Redesigning a minibinder for a barnacle methyltransferase

The target is phenylethanolamine N-methyltransferase from Amphibalanus amphitrite.

Target sequence: MTETRQLYASFDPARYHREYYSEVDPEVQFFLQQLHQTFAEGLTDCPGREVLDIGCGPTITAVLSASRWADTITMADLVPANREAVMEWLKEWEDQLDWSPHLKYVAALEGGGVTPSQLADRIRRKVNRVLPADVLQEEPLGAAVPNRHVVMQSV

Starting minibinder: MKKLRFMLVVRLDKDGDPVITLFAASGGKLVKIERITEEDLEDELEDVVEDLDEELKEMLRELVRLMIKIVRRLKKGDIKVVVVVLHGTER

Predicted complex (target, then binder):
């Protein structure tokens, strides 16, 4: 087992959520607003609507607005605990991480009477796969792609 | 020190050329950079994070190169847009 894999095996999604995503702070607002604008207006020359969120961590934040535009979403992360956290949210398991503030924020950005519950349902319909990042690297880029491109770091 | 967060949206345009949009947040500074070439990335990032060390800049350049390779490899399949979110890279 590499040093990088050992580090990822100890990653704690709940701690990460508490430290970075306990609220929709100004930096999170910036990212959510820019994703909203990008998927609403910035992809006019894109030939398809299949989205990959690679390095998603334990979060659904990058796919909130993508779900408005995309036909399908694949989510991927190197860390098993992160994939489990995403799957728990997708399956609506009792111990899922709380994304309600982010759903509320993005639903308000969309307008048109979209509710946070409707947005959550949309995401759950559009996400069709949650994959290990290593599998994606091996398939699209071959076996030599360094693991460091999907490293999540915390402060 | 500051949290450093990046988000990249990498896609192919109708001609098969990659189009990269970088979003960055560090120390209260919020930046969106569109249509970044690999060659321009370091200069564009310098304004966002004044104390970003060379090792981190090189890691970001490698990440952009990797994302371009992923998008090009995946265009034979279904996926046309890749989103990457990265958090915190300081000591």
């Amino acid at each position: 087992m590499t040093e990088t894999r050992q580090l990822y095996a100890s990653f704690d999604p709940a701690r990460y959520h508490r430290e970075y995503y306990s609220e929709v702070d100004p930096e999170v607002q910036f990212f959510l607003q820019q994703l909203h604008q990008t998927f609403a207006e910035g992809l006019t020359d894109c030939p398809g609507r299949e989205v990959l969120d690679i390095g998603c961590g334990p979060t659904i934040t990058a796919v909130l607005s993508a779900s408005r535009w995309a036909d399908t979403i694949t989510m991927a992360d190197l860390v098993p605990a992160n994939r489990e956290a995403v799957m728990e949210w997708l399956k609506e398991w009792e111990d899922q991480l709380d994304w309600s503030p982010h759903l509320k924020y993005v639903a308000a950005l969309e307008g048109g009477g979209v509710t946070p519950s409707q947005l959550a349902d949309r995401i759950r319909r559009k996400v069709n796969r949650v994959l290990p990042a290593d599998v994606l690297q091996e398939e699209p880029l071959g076996a030599a792609v360094p693991n460091r491109h999907v490293v999540m770091q915390s402060v | 020190m500051k949290k450093l967060r990046f988000m990249l949206v990498v896609r192919l345009d109708k001609d098969g050329d990659p189009v990269i949009t970088l979003f960055a947040a560090s120390g209260g500074k919020l930046v969106k950079i569109e249509r970044i070439t690999e060659e321009d990335l370091e200069d564009e990032l310098e304004d966002v994070v004044e104390d970003l060390d060379e090792e981190l800049k090189e890691m970001l350049r490698e990440l952009v190169r990797l994302m371009i390779k992923i998008v090009r490899r995946l265009k034979k399949g279904d996926i046309k847009v890749v989103v990457v979110v990265l958090h915190g890279t300081e000591r």

All structures and binding effects here are computed, not measured.

1. The first mutant makes two binder swaps, A25N and L30F. Ala25 rests against the target's Glu27 and Phe31, and Leu30 against its Glu27 and Phe30. The prediction flags a possible affinity loss, so the start remains the working design. The binder docks differently, with Asn25 hydrogen-bonding to target Glu27 but leaving Phe31. A polar amide may be a poor trade for a methyl group beside that ring.

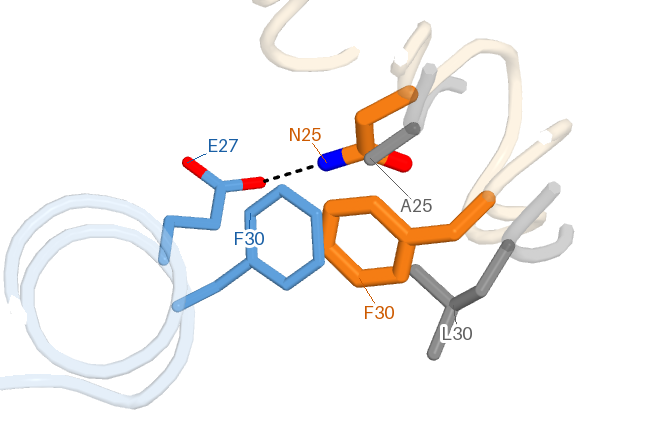
L30F and A25N near target Glu27 and Phe30, with the old binder overlaid on the new pose (old side chains gray, new ones orange, target residues blue). These views use one predicted model apiece and draw its polar contacts as dashes; the description keeps to bonds found in a majority of the models.

2. Next come V9A and I70L. Val9 grazes target Leu35 and Thr38, and Ile70 grazes Ile54. Taken together, the swaps appear to disfavor predicted binding and are dropped. Ala9 loses touch, Leu70 stays marginal, and the binder shifts, breaking its salt bridge and backbone hydrogen bond to target Asp45. Those indirect losses may explain the result.

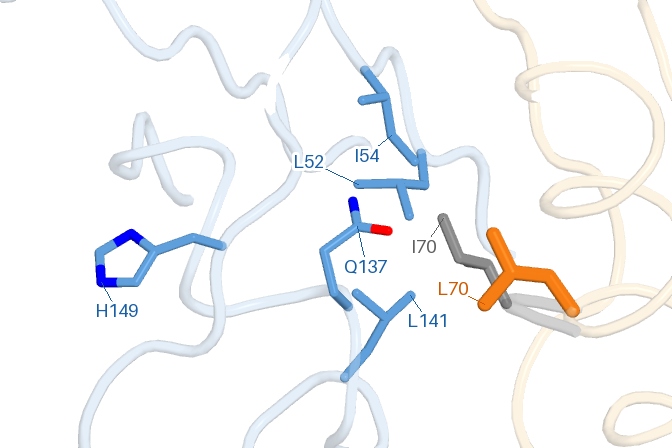
I70L near target Leu52, Ile54 and Leu141.

3. This mutant pairs V31Y with V83I. Val31 brushes target Phe30, while Val83 makes backbone hydrogen bonds to target Leu52 and Ile54. Computed binding is tighter, and this becomes the working design. Tyr31 remains peripheral, but Ile83 keeps the strand pairing and reaches target Phe39, Val51 and Ala62. Its extra carbon plausibly fills hydrophobic space, though neither swap is tested alone.

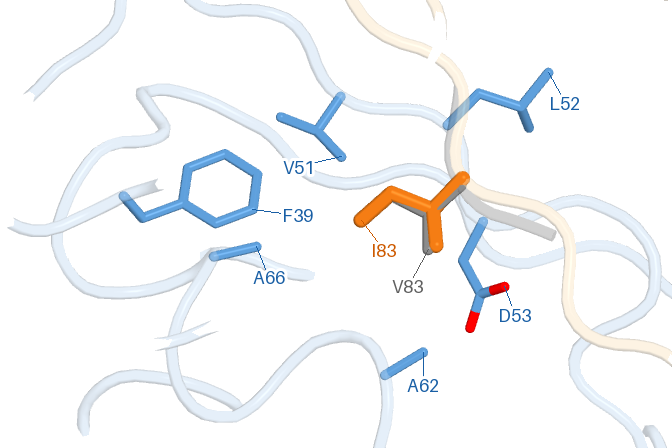
V83I among target Phe39, Val51 and Ala62.

4. In R5L and M59L, Arg5 starts out hydrogen-bonded to the backbone of target Tyr20 and lying against Phe31, while Met59 has no lasting contact. This mutant is predicted to bind about as strongly as the working design, which stays. Leu5 gives up the hydrogen bond but covers target Glu27 and Phe31, perhaps an even exchange. Leu59 only skims target Val150.

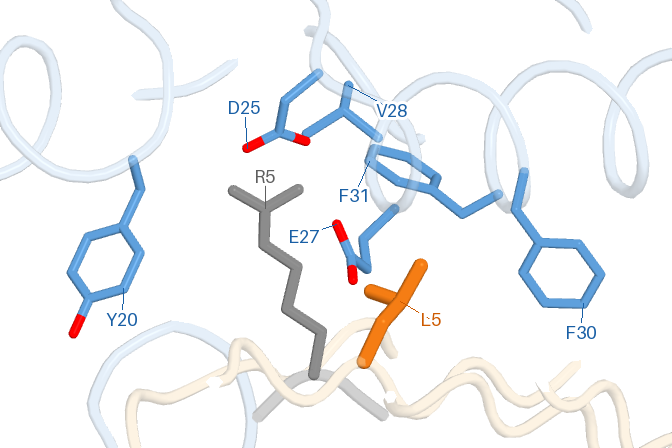
R5L beside target Tyr20, Glu27 and Phe31.

5. The swaps are G77K and T89L. Gly77 has no regular partner, and Thr89 brushes target Tyr20. With both, the binder may well bind more avidly, by prediction, and it becomes the working design. Lys77 forms a salt bridge with target Glu139, and Leu89 makes no firm contact. The binder also resettles, bringing its Val82 and Val84 onto target Phe39, so either charge pairing or packing could be responsible.

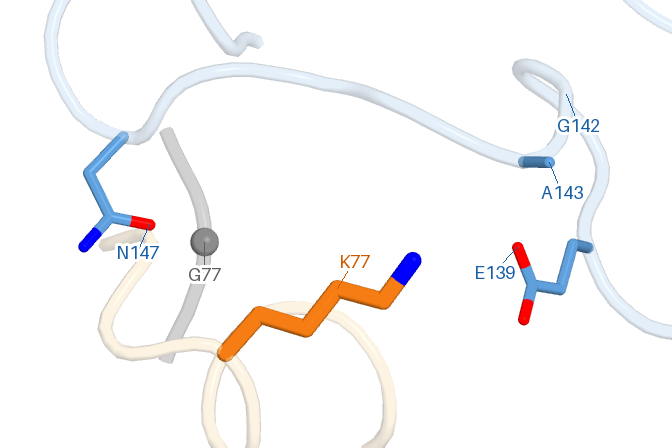
G77K near target Glu139, with the old binder overlaid on the new pose.

6. Arginine enters twice, through A24R and K80R. Ala24 is at the fringe of target Phe30 and Phe31, and Lys80 leans on target Pro47. The prediction flags a possible large affinity loss, and the pair is discarded. Arg80 finds target Cys46, Gly48 and the Glu50 backbone, but binder Val82 and Val84 leave Phe39. Arg24 gains nothing, and its bulk may be hard to accommodate.

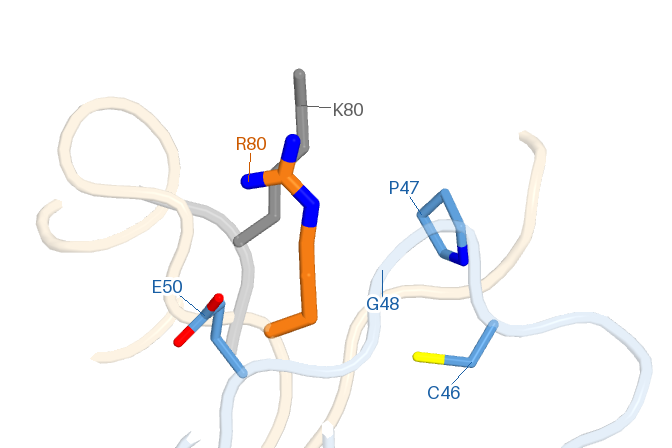
K80R beside target Cys46, Pro47, Gly48 and Glu50.

7. This mutant combines L74R, V81L and H87V. Leu74 grazes target Leu52, Val81 touches Glu50, and His87 lightly meets Tyr16 and Val155. As a set, the swaps appear to strongly disfavor predicted binding and are not kept. None of the new side chains holds a contact. One possible cause is the charge introduced at position 74, close to a target leucine.

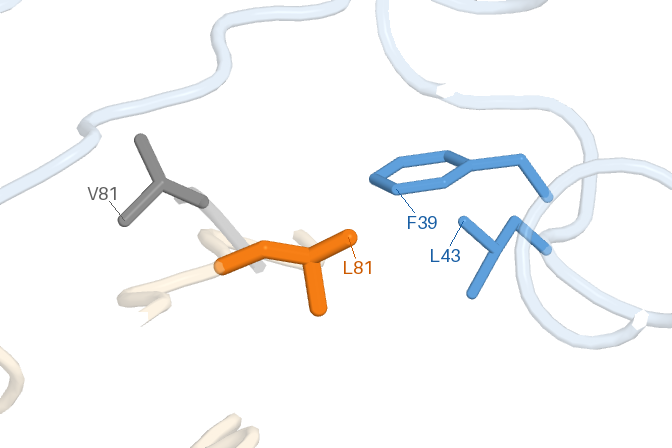
V81L near target Phe39 and Leu43, with the old binder overlaid on the new pose.

8. Now come R5K and D78G. Arg5 forms salt bridges with target Asp25 and Glu27, bonds to the Tyr20 backbone and touches Phe31, while Asp78 skims target Asn147. Computed binding is essentially unaltered, as is the working design. Lys5 retains the Glu27 bridge and the Phe31 contact, and Gly78 has no partner. Arginine's wider network looks dispensable.

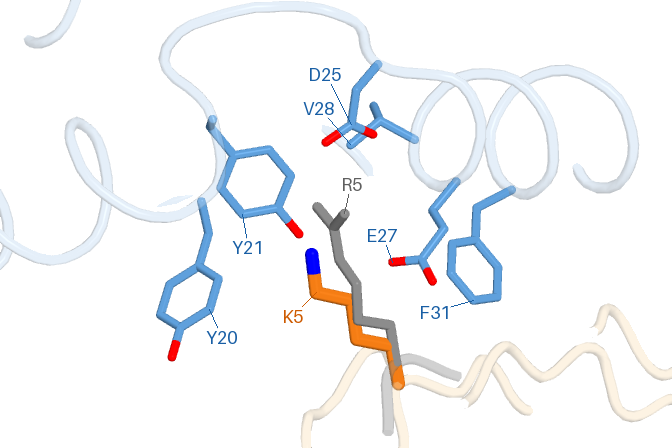
R5K near target Tyr20, Asp25, Glu27 and Phe31.

9. The next swaps are L12M, I70R and L74M. Leu12 brushes target Cys46 and Pro47, Ile70 rests on Pro140, and Leu74 grazes Leu52. This mutant is predicted to bind more weakly than the working design and is set aside. Both methionines lose contact, and Arg70 hydrogen-bonds to the backbone of target Leu136. That bond may not repay placing a charge in largely nonpolar surroundings.

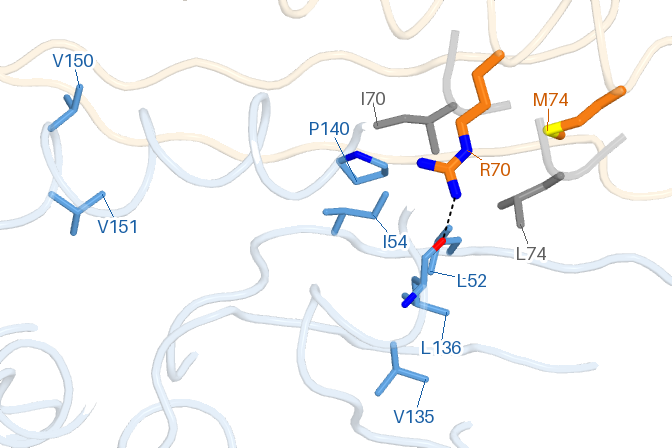
I70R and L74M near target Leu52, Ile54, Leu136 and Pro140.

10. This mutant carries F6L, A25V and R73M. Phe6 skims target Phe31, Ala25 meets Glu27 and Phe31, and Arg73 bonds to the Glu138 backbone. The modelled binder may well bind less avidly, so the working design stands. Leu6 stays marginal, Val25 adds target Phe30, and Met73 loses the hydrogen bond. Binder Val82 and Val84 also slip off target Phe39, so a larger residue at 25 may disturb the seating.

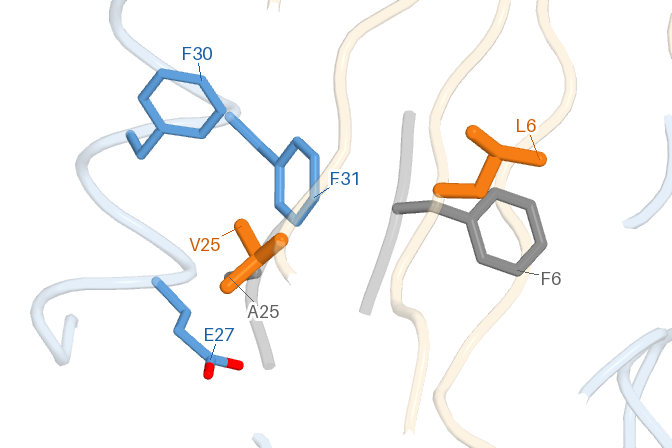
A25V and F6L beside target Glu27, Phe30 and Phe31.

11. With A24V and K32H, both original residues are peripheral: Ala24 near target Phe30 and Phe31, and Lys32 near Gln34. The prediction flags a possible affinity loss, and neither is kept. The replacements touch the same residues just as lightly, so local contacts explain little. Elsewhere, binder Val82 and Val84 again leave target Phe39.

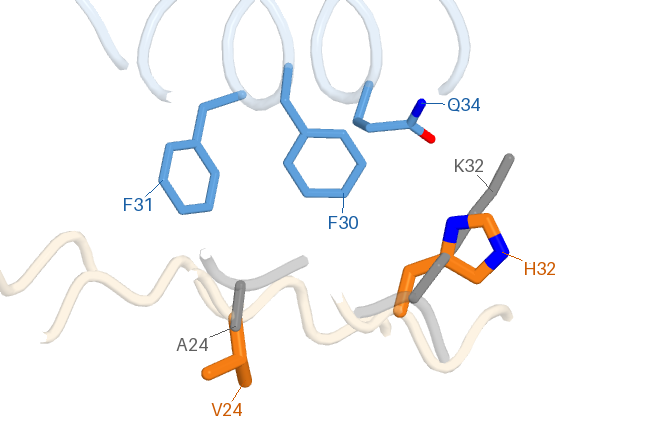
A24V and K32H near target Phe30, Phe31 and Gln34.

12. Next are I70W and V82W. Ile70 touches target Pro140, while Val82 lies against Phe39 and Trp69 and pairs with the backbone of Glu50 and Leu52. Taken together, the swaps appear binding-neutral in the prediction and are left behind. Trp70 spreads across target Leu52, Ile54, Pro140 and Leu141, but Trp82 loses the strand pairing and touches only Glu50. Gain and loss may cancel.

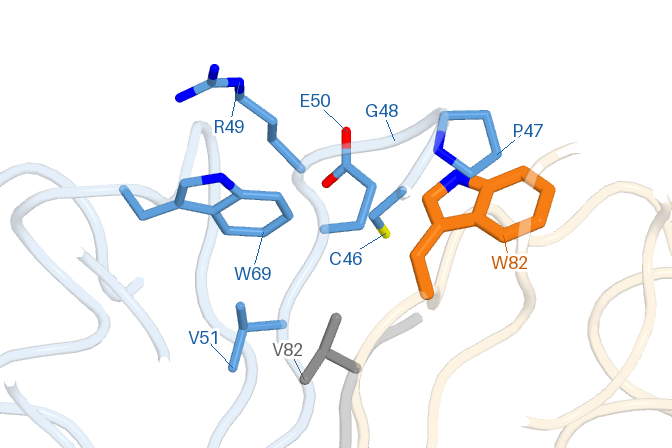
V82W near target Glu50, Val51 and Trp69.

13. R5K returns, joined by R11Y and L63K. Arg5 has its network around target Glu27, Arg11 bonds to the Gly42 backbone and touches Leu43 and Cys46, and Leu63 meets target Val155. Computed binding is tighter, making this the working design. Lys5 keeps target Glu27 and Phe31, Tyr11 lies along Leu43, Asp45 and Cys46, and Lys63 has no fixed partner. Since R5K appeared in a neutral mutant earlier, the tyrosine's broad face is a plausible but unproven source of the gain.

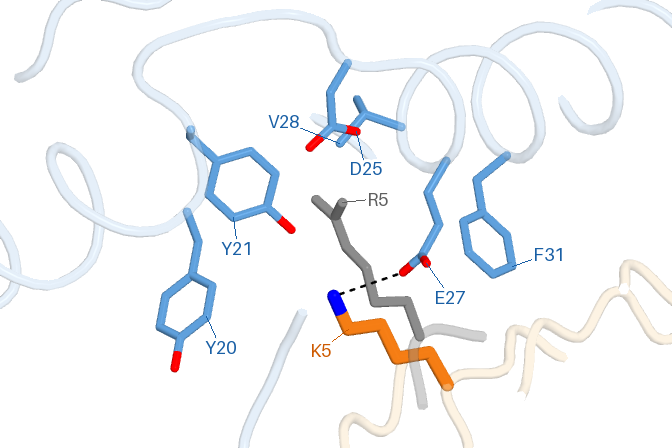
R5K beside target Asp25, Glu27 and Phe31.

14. K32V and R73E each replace a positive side chain. Lys32 hydrogen-bonds to target Gln34, and Arg73 forms a salt bridge with Glu139. This mutant is predicted to bind about as strongly as the working design and is not adopted. Val32 finds target Phe30, while Glu73 disengages. The lost polar links may be worth little, as is common where water competes for them.

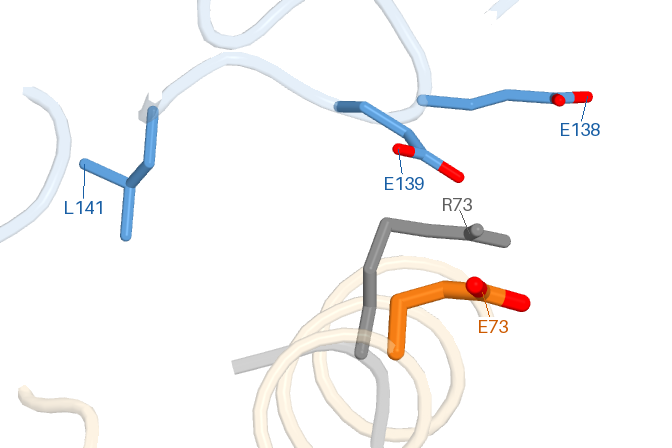
R73E near target Glu138, Glu139 and Leu141.

15. L22K and I33D change two residues with no lasting target contacts. The prediction is that this binder may well bind far less avidly, so it is dropped. Lys22 hydrogen-bonds to target Gln34, Asp33 sits near the like-charged Glu41, and binder Lys5 loses its bridge to target Glu27. Repulsion could contribute, as could putting charges where hydrophobic residues may support the binder's own sheet.

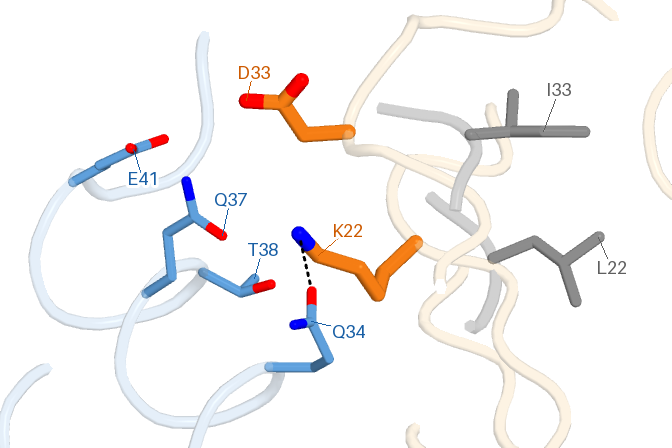
L22K and I33D near target Gln34 and Glu41.

16. In L86F and L89M, Leu86 begins with no firm contact and Leu89 just reaches target Met152. The prediction flags a possible no-op for affinity, and the working design is unchanged. Neither replacement engages the target, which may explain the indifference, although binder Arg35 picks up a salt bridge with target Glu41.

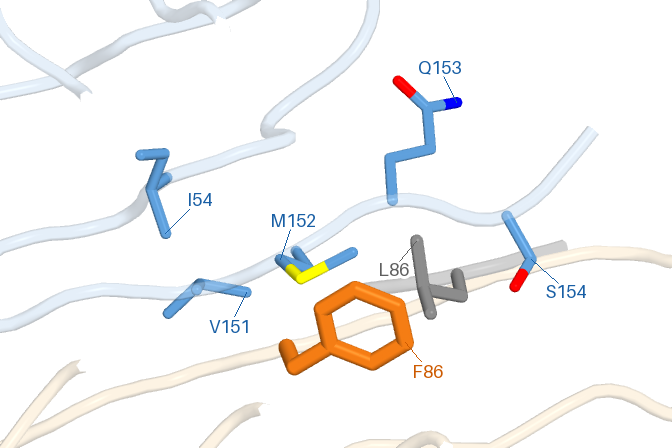
L86F near target Ile54 and Met152, with the old binder overlaid on the new pose.

17. I33D, V81L and H87V reappear together. Ile33 has no partner, and His87 grazes target Tyr16. Val81 now touches target Leu43, Val51 and Trp69 and pairs with the Glu50 and Leu52 backbone. As a group, the swaps appear neutral for predicted binding and are not retained. Leu81 touches target Glu50 and Leu52 without the pairing, and the other two make no contact. This casts suspicion on L74R and L22K for the earlier large losses, though the background and pose differ.

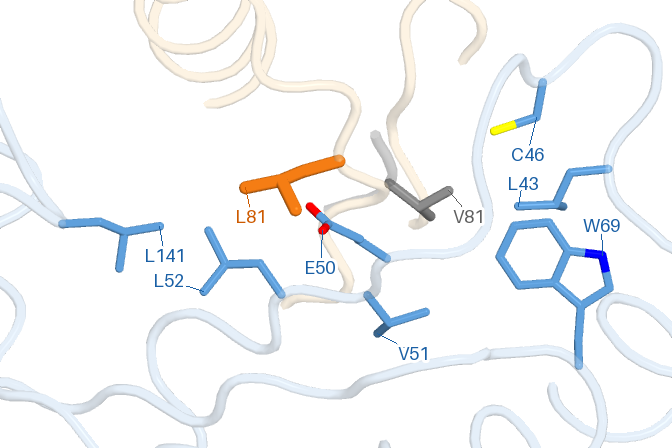
V81L among target Leu43, Glu50, Leu52 and Trp69.

18. This mutant has R73Y and I79V. Arg73 bridges to target Glu139, and Ile79 rests on Leu52. Computed binding is about the same, so the working design stays. Tyr73 lies against target Glu139 and Pro140, while the shorter Val79 only brushes Glu50. The ring's packing may offset the lost contacts.

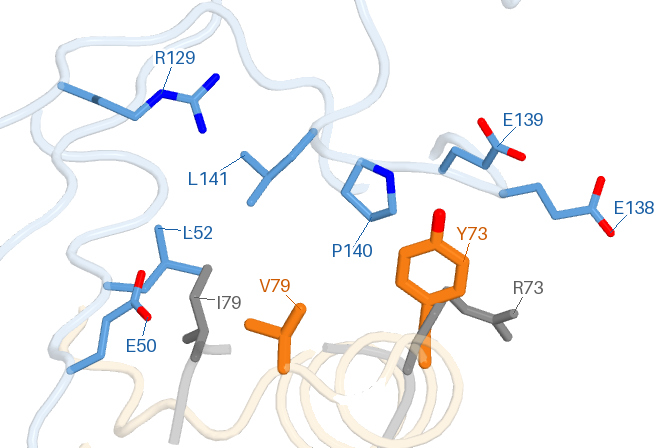
R73Y and I79V near target Glu50, Leu52, Glu139 and Pro140.

The best design is mutant 13, carrying V31Y, V83I, G77K, T89L, R5K, R11Y and L63K. It is predicted to bind far better than the start, with a confidently modelled interface.

Final sequence: MKKLKFMLVVYLDKDGDPVITLFAASGGKLYKIERITEEDLEDELEDVVEDLDEELKEMLREKVRLMIKIVRRLKKKDIKVVIVVLHGLER

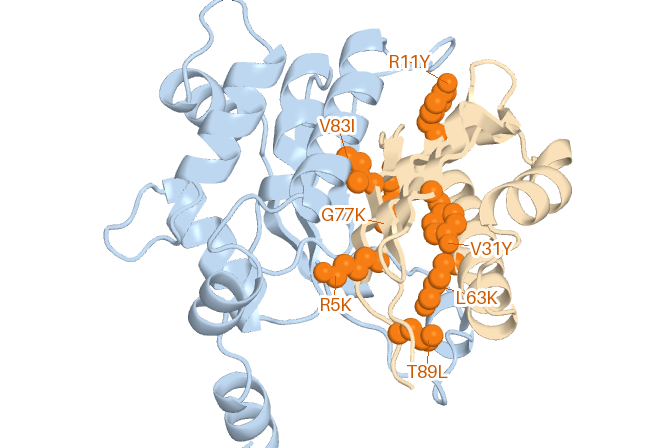
The final complex, with the target pale blue, the binder pale orange and side chains that differ from the start as orange spheres.

For this target, the predictions favor a binder strand, positions 80 to 84, that pairs with the backbone of target Glu50, Leu52 and Ile54. Medium-sized, beta-branched side chains suit it, with Val81 against target Trp69 and Ile83 reaching Phe39 and Val51. Leucine at 81 can be tolerated but shows no advantage.

They also favor nonpolar cover for the target's Phe30, Phe31 and Leu35, supplied by binder Met7, Phe23, Ala25 and Leu30. Tyrosine at binder position 11 suits the target loop from Leu43 to Cys46. Lysine at 5 complements target Glu27, though leucine seems workable, and position 73 accepts varied chemistry despite its salt bridge.

The changes to avoid are less certain, because every swap comes with others. Mutants that enlarge binder Ala24 or Ala25, or put a positive charge at 22, 70 or 74, are all predicted to bind more weakly. The predictions favor keeping the first two small and the other three hydrophobic.